# Substitutions in a minibinder against a PadR family regulator

The binder covered a surface of helices, loops and short stretches of strand on a DNA-binding PadR family transcriptional regulator from *Nonomuraea fuscirosea*. Tyrosines and a proline offered nonpolar contact there, alongside arginines and histidines. All structures and binding outcomes described here were predicted by computation, and none came from an experiment.

Target sequence: MARGNQELSRCADVALLVLISLAEGQKHGYRMIGDIEEFSGTSLEPGTLYGKLMRLAEDGLIEAVQSVERHRPYRITEAGRDALREQLDLLRRIERAGVDRVALKPA

Starting binder sequence: MSLEDLLKKIKTASPNNAFFYIGMYDYFAEEEGVSLDALADVLAKLSPEQREFFLANKDKYENTLSDAVKEFLKNA

Structure prediction before any mutation:
Amino acid sequence: MARGNQELSRCADVALLVLISLAEGQKHGYRMIGDIEEFSGTSLEPGTLYGKLMRLAEDGLIEAVQSVERHRPYRITEAGRDALREQLDLLRRIERAGVDRVALKPA
Amino acid sequence: MSLEDLLKKIKTASPNNAFFYIGMYDYFAEEEGVSLDALADVLAKLSPEQREFFLANKDKYENTLSDAVKEFLKNA
Repeated sequence: MARGNQELSRCADVALLVLISLAEGQKHGYRMIGDIEEFSGTSLEPGTLYGKLMRLAEDGLIEAVQSVERHRPYRITEAGRDALREQLDLLRRIERAGVDRVALKPA
Repeated sequence: MSLEDLLKKIKTASPNNAFFYIGMYDYFAEEEGVSLDALADVLAKLSPEQREFFLANKDKYENTLSDAVKEFLKNA
């Protein structure tokens, strides 16, 4: 039962959700978990989030903000914003096609 | 997520996720001006496996745990 729903129940890619959260403003990972759950309904385990943050930083899409505080926030880079825009444009086209086609009725 | 919800998640999460939930409690309790007494009570009751994991990893993610929480883990 739960297994039969998994193909369609997959959330948006975690990397995409992180980029969306940081596009709103820099913040640390603990704040990202709450923000992502609020806008997407996706509950992220923190270990998954921090693994993704390390990967995104390695790829140059986000960066840790230099800080004397014990919790460094992350921010999205210009490369990250460009990648986010490309993915959002693609999703918008996909969403439009889906909405248009699901409304069709057999003649 | 509330501080009460975080305490519940710490009790039931895998050692790795519990480690980060402890950091989240630490962070948000400081922001709200709430003492760490409730967290300390939970940390005193960690399983041996959870405690061993936390002690081995308390410095691994230096941006996660405050000095106060690290002392609780060391002295508990």

The 76-residue starting binder could not be placed reliably on the target. Each mutant was compared with the working design, the best one up to that point. Residues belong to the binder unless assigned to the target.

## Glu31→Met/Ala68→Glu

Glu31→Met/Ala68→Glu ranked better and became the working design. A defined binding mode emerged, although Met31 in helix 2 only grazed target Arg31 and His71, and Glu68 in helix 5 had no persistent partner. These contacts did not explain the gain.

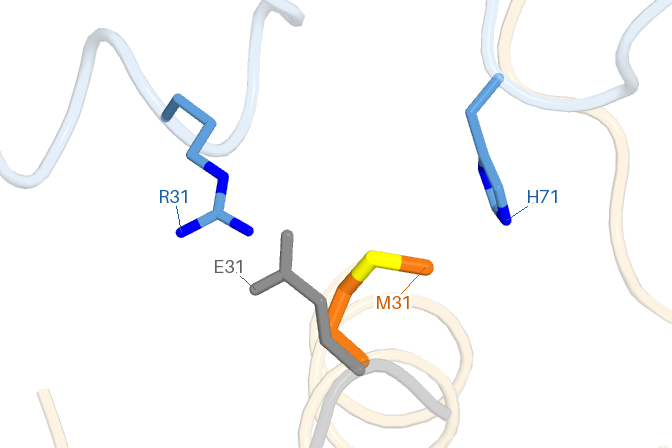
Glu31→Met near target Arg31 and His71, with the old side chain gray, the new one orange and target residues blue. The close-ups each come from a single predicted structure, whose polar contacts are dashed; a bond that most other predictions lack is treated as absent in the text.

## Thr64→Gln/Ser66→Trp

Computed binding went down with Thr64→Gln/Ser66→Trp. In the loop before helix 5, Thr64 had made a backbone hydrogen bond to target Arg70, which Ser66 brushed. The mutant had no reliable placement, perhaps because the loop could not accommodate larger side chains.

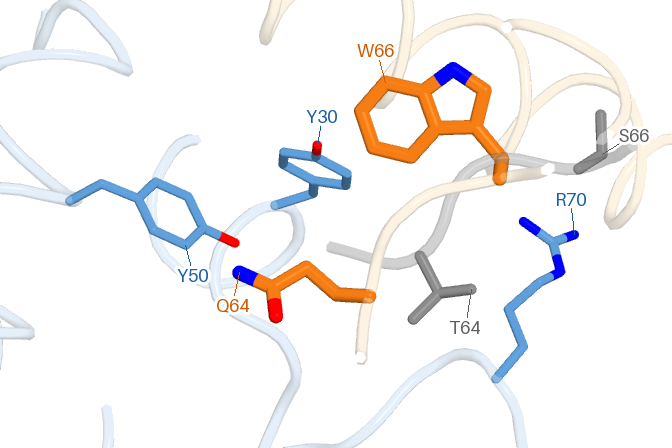
Thr64→Gln/Ser66→Trp overlaid on the earlier pose, with target Tyr30, Tyr50 and Arg70.

## Thr64→His/Ser66→Glu

Thr64→His/Ser66→Glu was predicted to be harmful. Glutamate could in principle have paired with target Arg70, but the binding mode became uncertain, again with both loop residues enlarged.

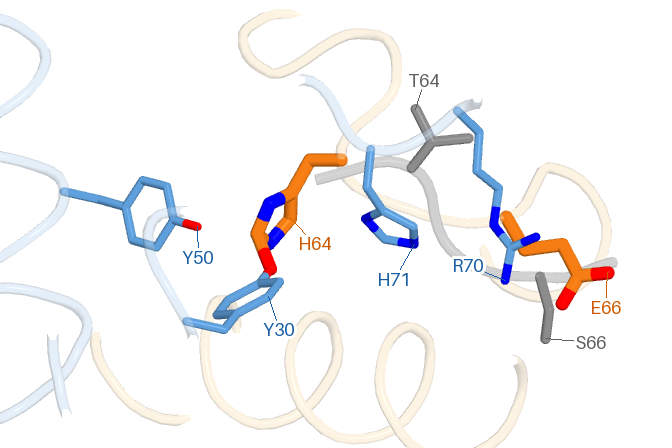
Thr64→His/Ser66→Glu with target Tyr30, Tyr50, Arg70 and His71.

## Glu30→Asp/Thr64→Ala

Predicted affinity was higher for Glu30→Asp/Thr64→Ala, and both substitutions were kept. Shortening residue 30 in helix 2 removed its salt bridge to target Arg70, but Asp30 still hydrogen-bonded to target His71 and now rested against it. Ala64 lay against target Tyr50, and its backbone bond shifted from target Arg70 to Tyr30.

Nearby, Tyr61 met target Tyr50, while Glu62 and Asn63 gained backbone bonds to target Tyr74 and His28, respectively. Asn17 lost its hold on target Glu45 and Gly47. The small alanine may have let the loop settle closer, though its effect was not isolated.

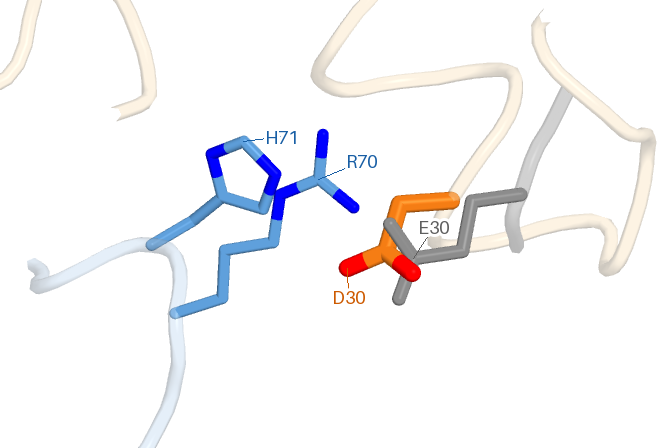
Glu30→Asp with target Arg70 and His71.

## Glu32→Gln/Tyr61→Phe

Glu32→Gln/Tyr61→Phe ranked far worse and gave no dependable complex. Glu32 in helix 2 had made no lasting contact, whereas Tyr61 had lain against target Tyr50 and Met54. Loss of the tyrosine hydroxyl was a possible cause, as was loss of the negative charge.

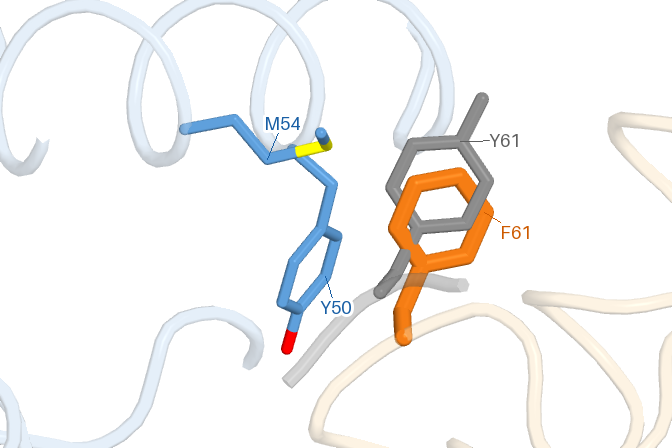
Tyr61→Phe with target Tyr50 and Met54.

## Phe20→Ile/Ala64→Ile

Phe20→Ile/Ala64→Ile was expected to hurt greatly. Phe20 in helix 2 had covered target Pro46, Gly47 and Tyr50, and Ala64 had met the same tyrosine. The mutant could not be positioned with confidence, suggesting that a β-branched side chain fitted poorly at one or both sites.

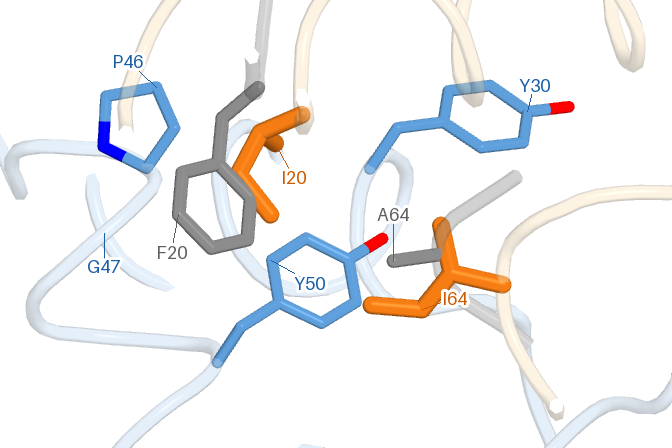
Phe20→Ile/Ala64→Ile with target Tyr30, Pro46, Gly47 and Tyr50.

## Asn63→Tyr/Ser66→Gln

With Asn63→Tyr/Ser66→Gln, predicted affinity was lower. Asn63 had hydrogen-bonded to target His28 and the backbone of target Arg72, whereas tyrosine merely skimmed target Tyr30. Gln66 stayed against target Arg70 but lacked serine's hydrogen bond. Helix 2 gained bonds to target His28 and His71, which apparently did not offset these losses and reduced packing against target Pro46 and Arg31.

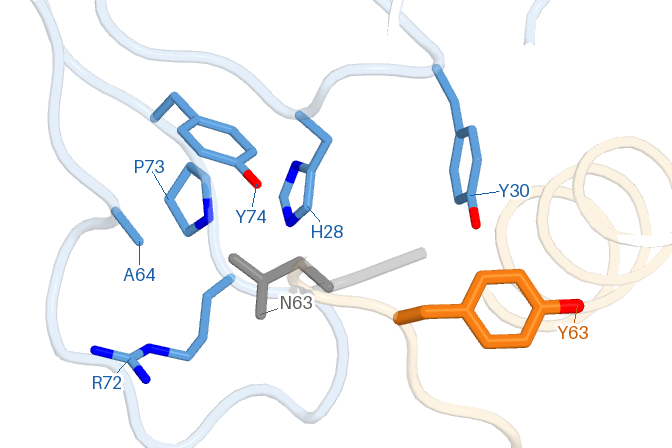
Asn63→Tyr with target His28, Tyr30 and Arg72.

## Phe20→His/Glu68→Lys

Phe20→His/Glu68→Lys ranked worse. The more polar His20 retained target Pro46 and Tyr50 but not Gly47. Glu68 had formed a salt bridge with target Arg70 in the working design, and lysine made no stable contact, consistent with charge repulsion. Asn17 regained target Glu45 and Gly47, but Glu62 and Asn63 lost their backbone bonds to target Tyr74 and His28.

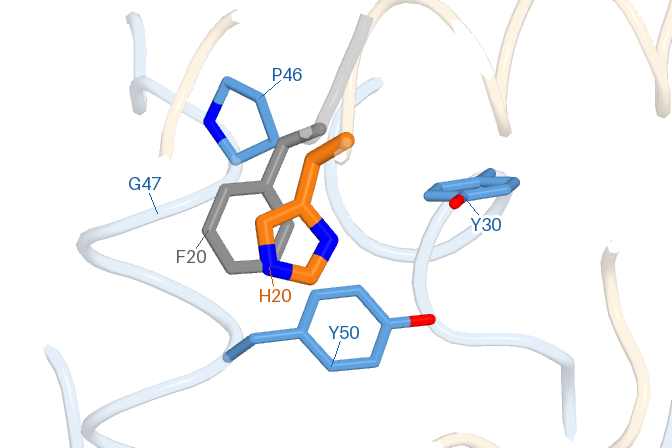
Phe20→His with target Pro46, Gly47 and Tyr50.

## Gly23→Ile/Asp30→Tyr

Computed binding fell sharply for Gly23→Ile/Asp30→Tyr, and no clear binding mode remained. Gly23 had sat just within reach of target Tyr30, and Asp30 had bonded to target His71. Added bulk on this face of helix 2 may have held it away from the target.

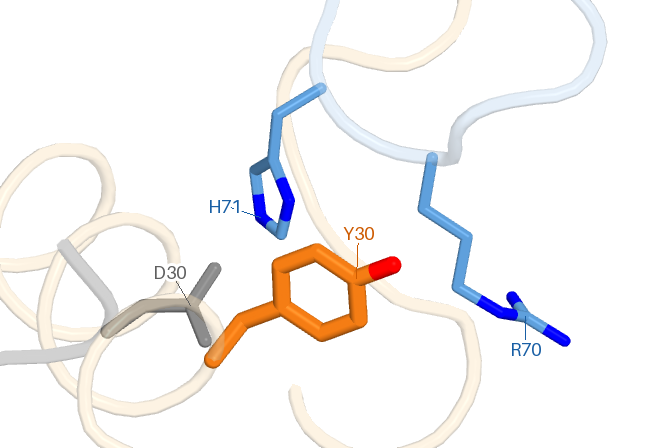
Asp30→Tyr with target Arg70 and His71.

## Asp26→Thr/Asn63→Arg

Asp26→Thr/Asn63→Arg was predicted to be very harmful. It removed the helix 2 carboxylate paired with target Arg70 and put a long cation where Asn63 had nestled against target Arg72. Either change could have been unsuited to this basic patch, but the complex was too uncertain to tell.

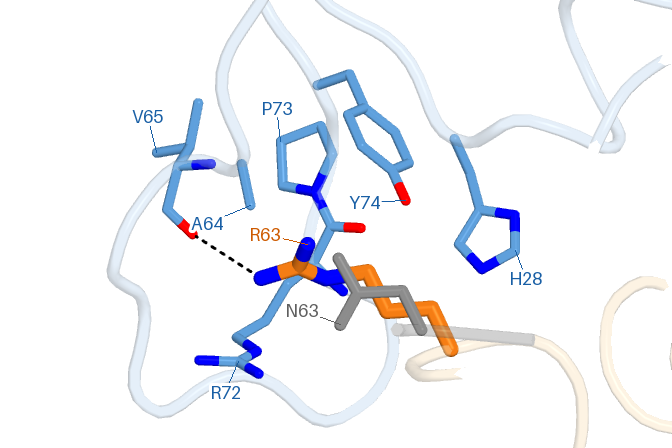
Asn63→Arg with target His28, Val65, Arg72 and Pro73.

## Asn17→Gln/Ala64→Leu

Asn17→Gln/Ala64→Leu lowered predicted affinity. In helix 2, the longer Gln17 hydrogen-bonded to target Glu45 and the Gly47 backbone, where asparagine had hardly made contact. Leu64 lay against target Tyr30 and Tyr50 but lost alanine's backbone bond, and Tyr61 parted from target Tyr50. Disturbance of the loop may have outweighed the gains, which included a salt bridge from Glu62 to target Arg72.

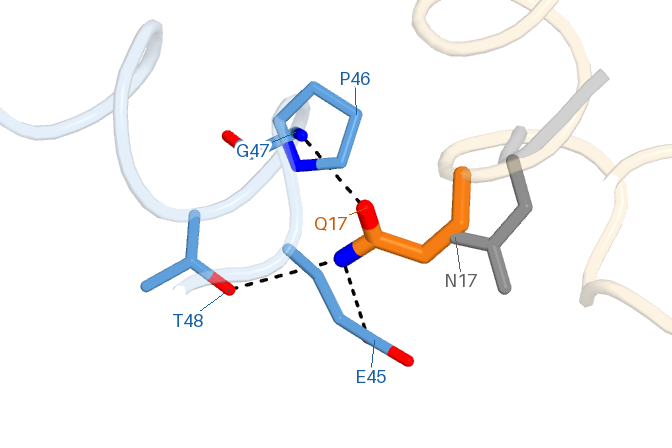
Asn17→Gln with target Glu45, Pro46 and Gly47.

## Asp5→Glu/Phe20→Leu

Computed binding went up with Asp5→Glu/Phe20→Leu, which became the working design. Residue 5 in helix 1 had no regular contact in either form. Leu20 kept the packing against target Pro46 and Tyr50, gave up target Gly47 and added a backbone bond to target Tyr30.

New hydrogen bonds joined Asn17, Glu62 and Asn63 to target Gly47, Gln66 and Val65, respectively, while Met24 and Phe28 lost some packing. The smaller leucine plausibly allowed closer seating, although it was not tested alone.

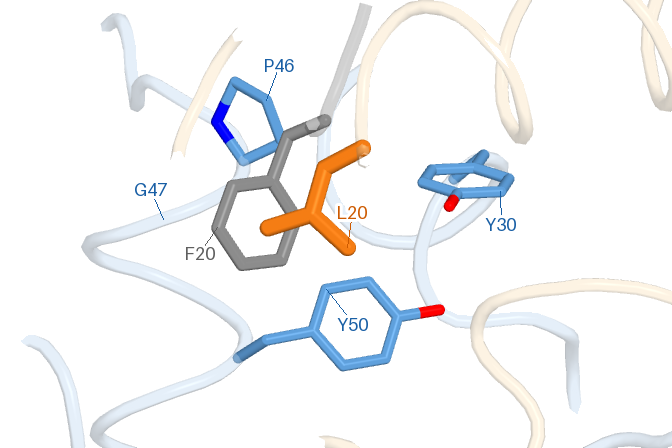
Phe20→Leu with target Tyr30, Pro46, Gly47 and Tyr50.

## Tyr27→Arg/Asp67→Pro

Tyr27→Arg/Asp67→Pro ranked far worse, with no trustworthy placement. Tyr27 in helix 2 had lain among target His28, Tyr30, Arg31 and His71, and Asp67 had paired with target Arg72. Arginine may have been repelled there, while proline removed the charge and might have altered helix 5.

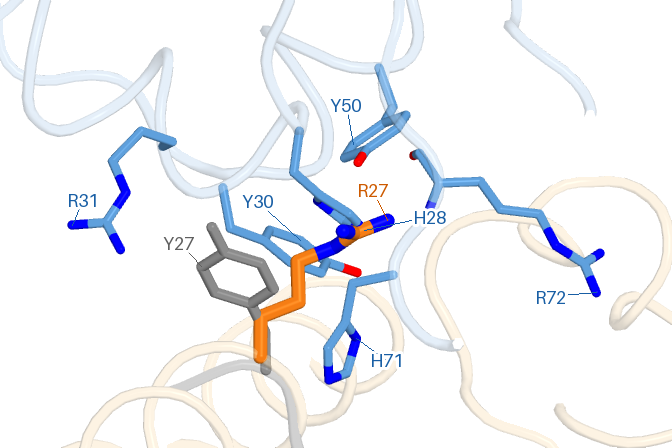
Tyr27→Arg overlaid on the earlier pose, with target His28, Tyr30, Arg31 and His71.

## Asn63→Ile/Ala64→Phe

Predicted affinity was much lower for Asn63→Ile/Ala64→Phe, and the binding mode was unresolved. Asn63 had bonded to the backbone of target Val65, Arg72 and Pro73, which an isoleucine side chain cannot do. Phenylalanine may also have crowded alanine's site beside target Tyr30 and Tyr50.

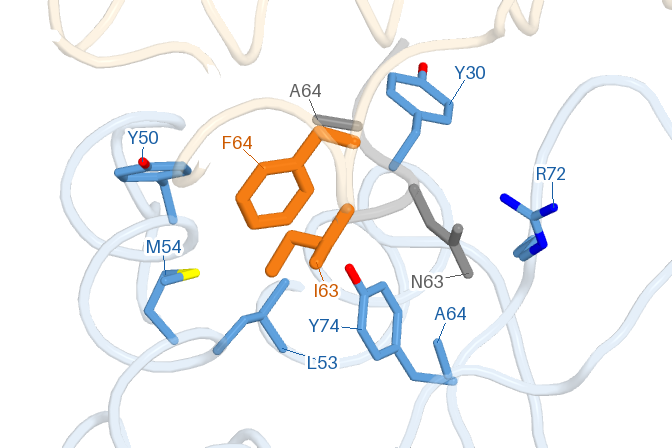
Asn63→Ile/Ala64→Phe with target Tyr30, Tyr50, Arg72 and Tyr74.

## Ile22→Val/Tyr61→Phe

Ile22→Val/Tyr61→Phe was expected to hurt severely and yielded no credible complex. Ile22 in helix 2 had lacked a consistent target partner. Phe61 had now fared badly alongside two different noncontacting substitutions, which implicated the hydroxyl, although Tyr61's packing against target Tyr50 and Met54 did not reveal why.

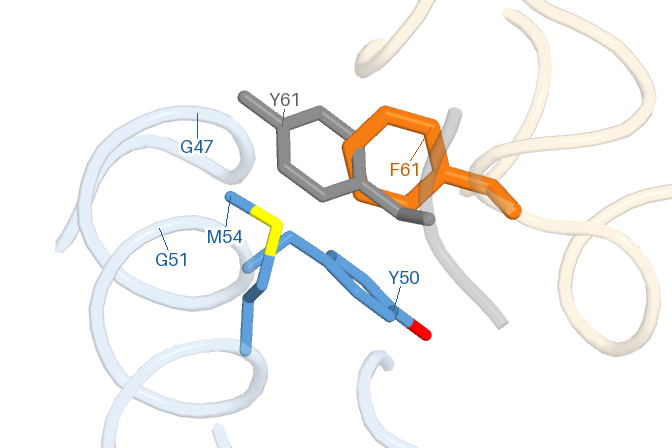
Tyr61→Phe overlaid on the earlier pose, with target Tyr50 and Met54.

## Leu20→Phe/Ala64→Ile

Leu20→Phe/Ala64→Ile sent computed binding far down. Phe20 kept leucine's contacts and recovered target Gly47. Ile64 still touched target Tyr50 but lost the backbone bond to target Tyr30. Tyr61 also left target Tyr50, and Glu62 left target Ala64 and Gln66, suggesting that bulk at binder position 64 displaced the loop.

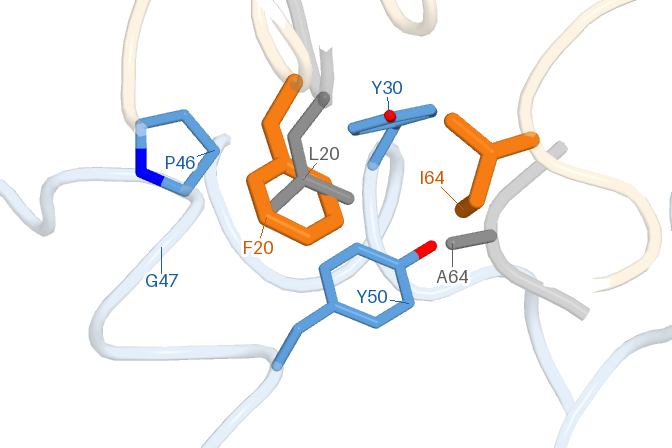
Leu20→Phe/Ala64→Ile with target Tyr30, Pro46, Gly47 and Tyr50.

## Phe28→Ile/Ala64→Met

Phe28→Ile/Ala64→Met was predicted to be strongly harmful, leaving the binder's position in doubt. It removed a helix 2 ring that had leaned on target Tyr30. Methionine, although flexible, may also have been too large for the alanine site.

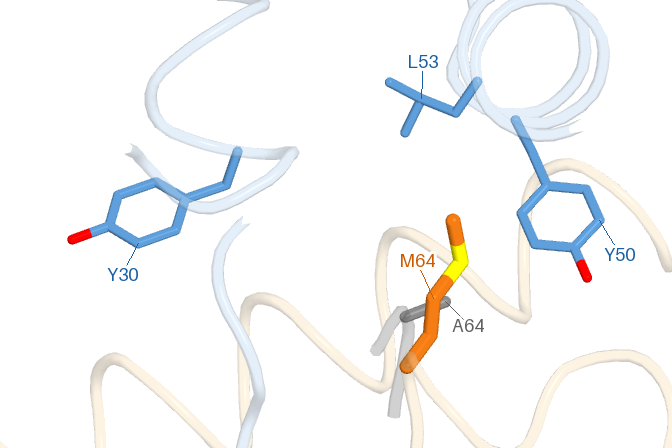
Ala64→Met with target Tyr30, Tyr50 and Leu53.

## Leu6→Ile/Met31→Glu

Leu6→Ile/Met31→Glu was expected to help and was retained. Residue 6 in helix 1 remained without a regular partner. Met31 had only brushed target His71, whereas glutamate formed a salt bridge with target Arg31, a likely source of the gain. Met24 also regained target Pro46. Glu31 restored the starting residue, so its value may have depended on the intervening substitutions.

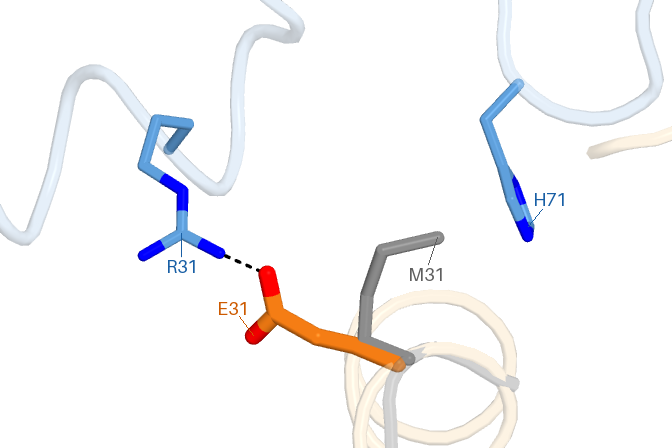
Met31→Glu with target Arg31 and His71.

## The final design and the target's preferences

The last mutant was the best overall and ranked far better than the start, with a confidently predicted interface. It carried Asp5→Glu/Leu6→Ile/Phe20→Leu/Glu30→Asp/Thr64→Ala/Ala68→Glu.

Final binder sequence: MSLEEILKKIKTASPNNAFLYIGMYDYFADEEGVSLDALADVLAKLSPEQREFFLANKDKYENALSDEVKEFLKNA

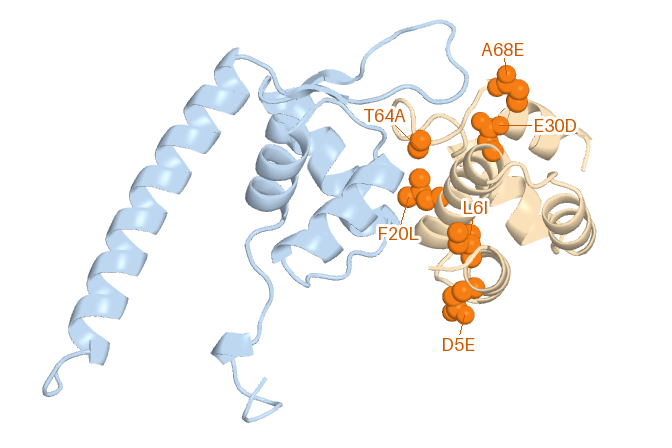
The final complex, with the target pale blue, the binder pale orange and side chains that differ from the start as orange spheres.

The predictions favored an interface carried by helix 2 and residues 61–68, although pairing of substitutions left individual roles inferred. Nonpolar and aromatic side chains at Leu20, Tyr21, Met24, Tyr27 and Phe28 together covered target Tyr30, Pro46 and Tyr50. Acidic Asp26, Glu31 and Asp67 paired with target Arg70, Arg31 and Arg72, respectively, while Asp30 bonded to target His71 and Glu68 lay against target Arg70. In the loop, the preferred residues were tyrosine at 61, a compact hydrogen-bonding asparagine at 63, and small side chains at 64 and 66.

The predictions disfavored mutants that enlarged Gly23, Ala64 or Ser66, removed the Tyr61 hydroxyl or Asn63 amide, or brought positive charge toward the target's arginines.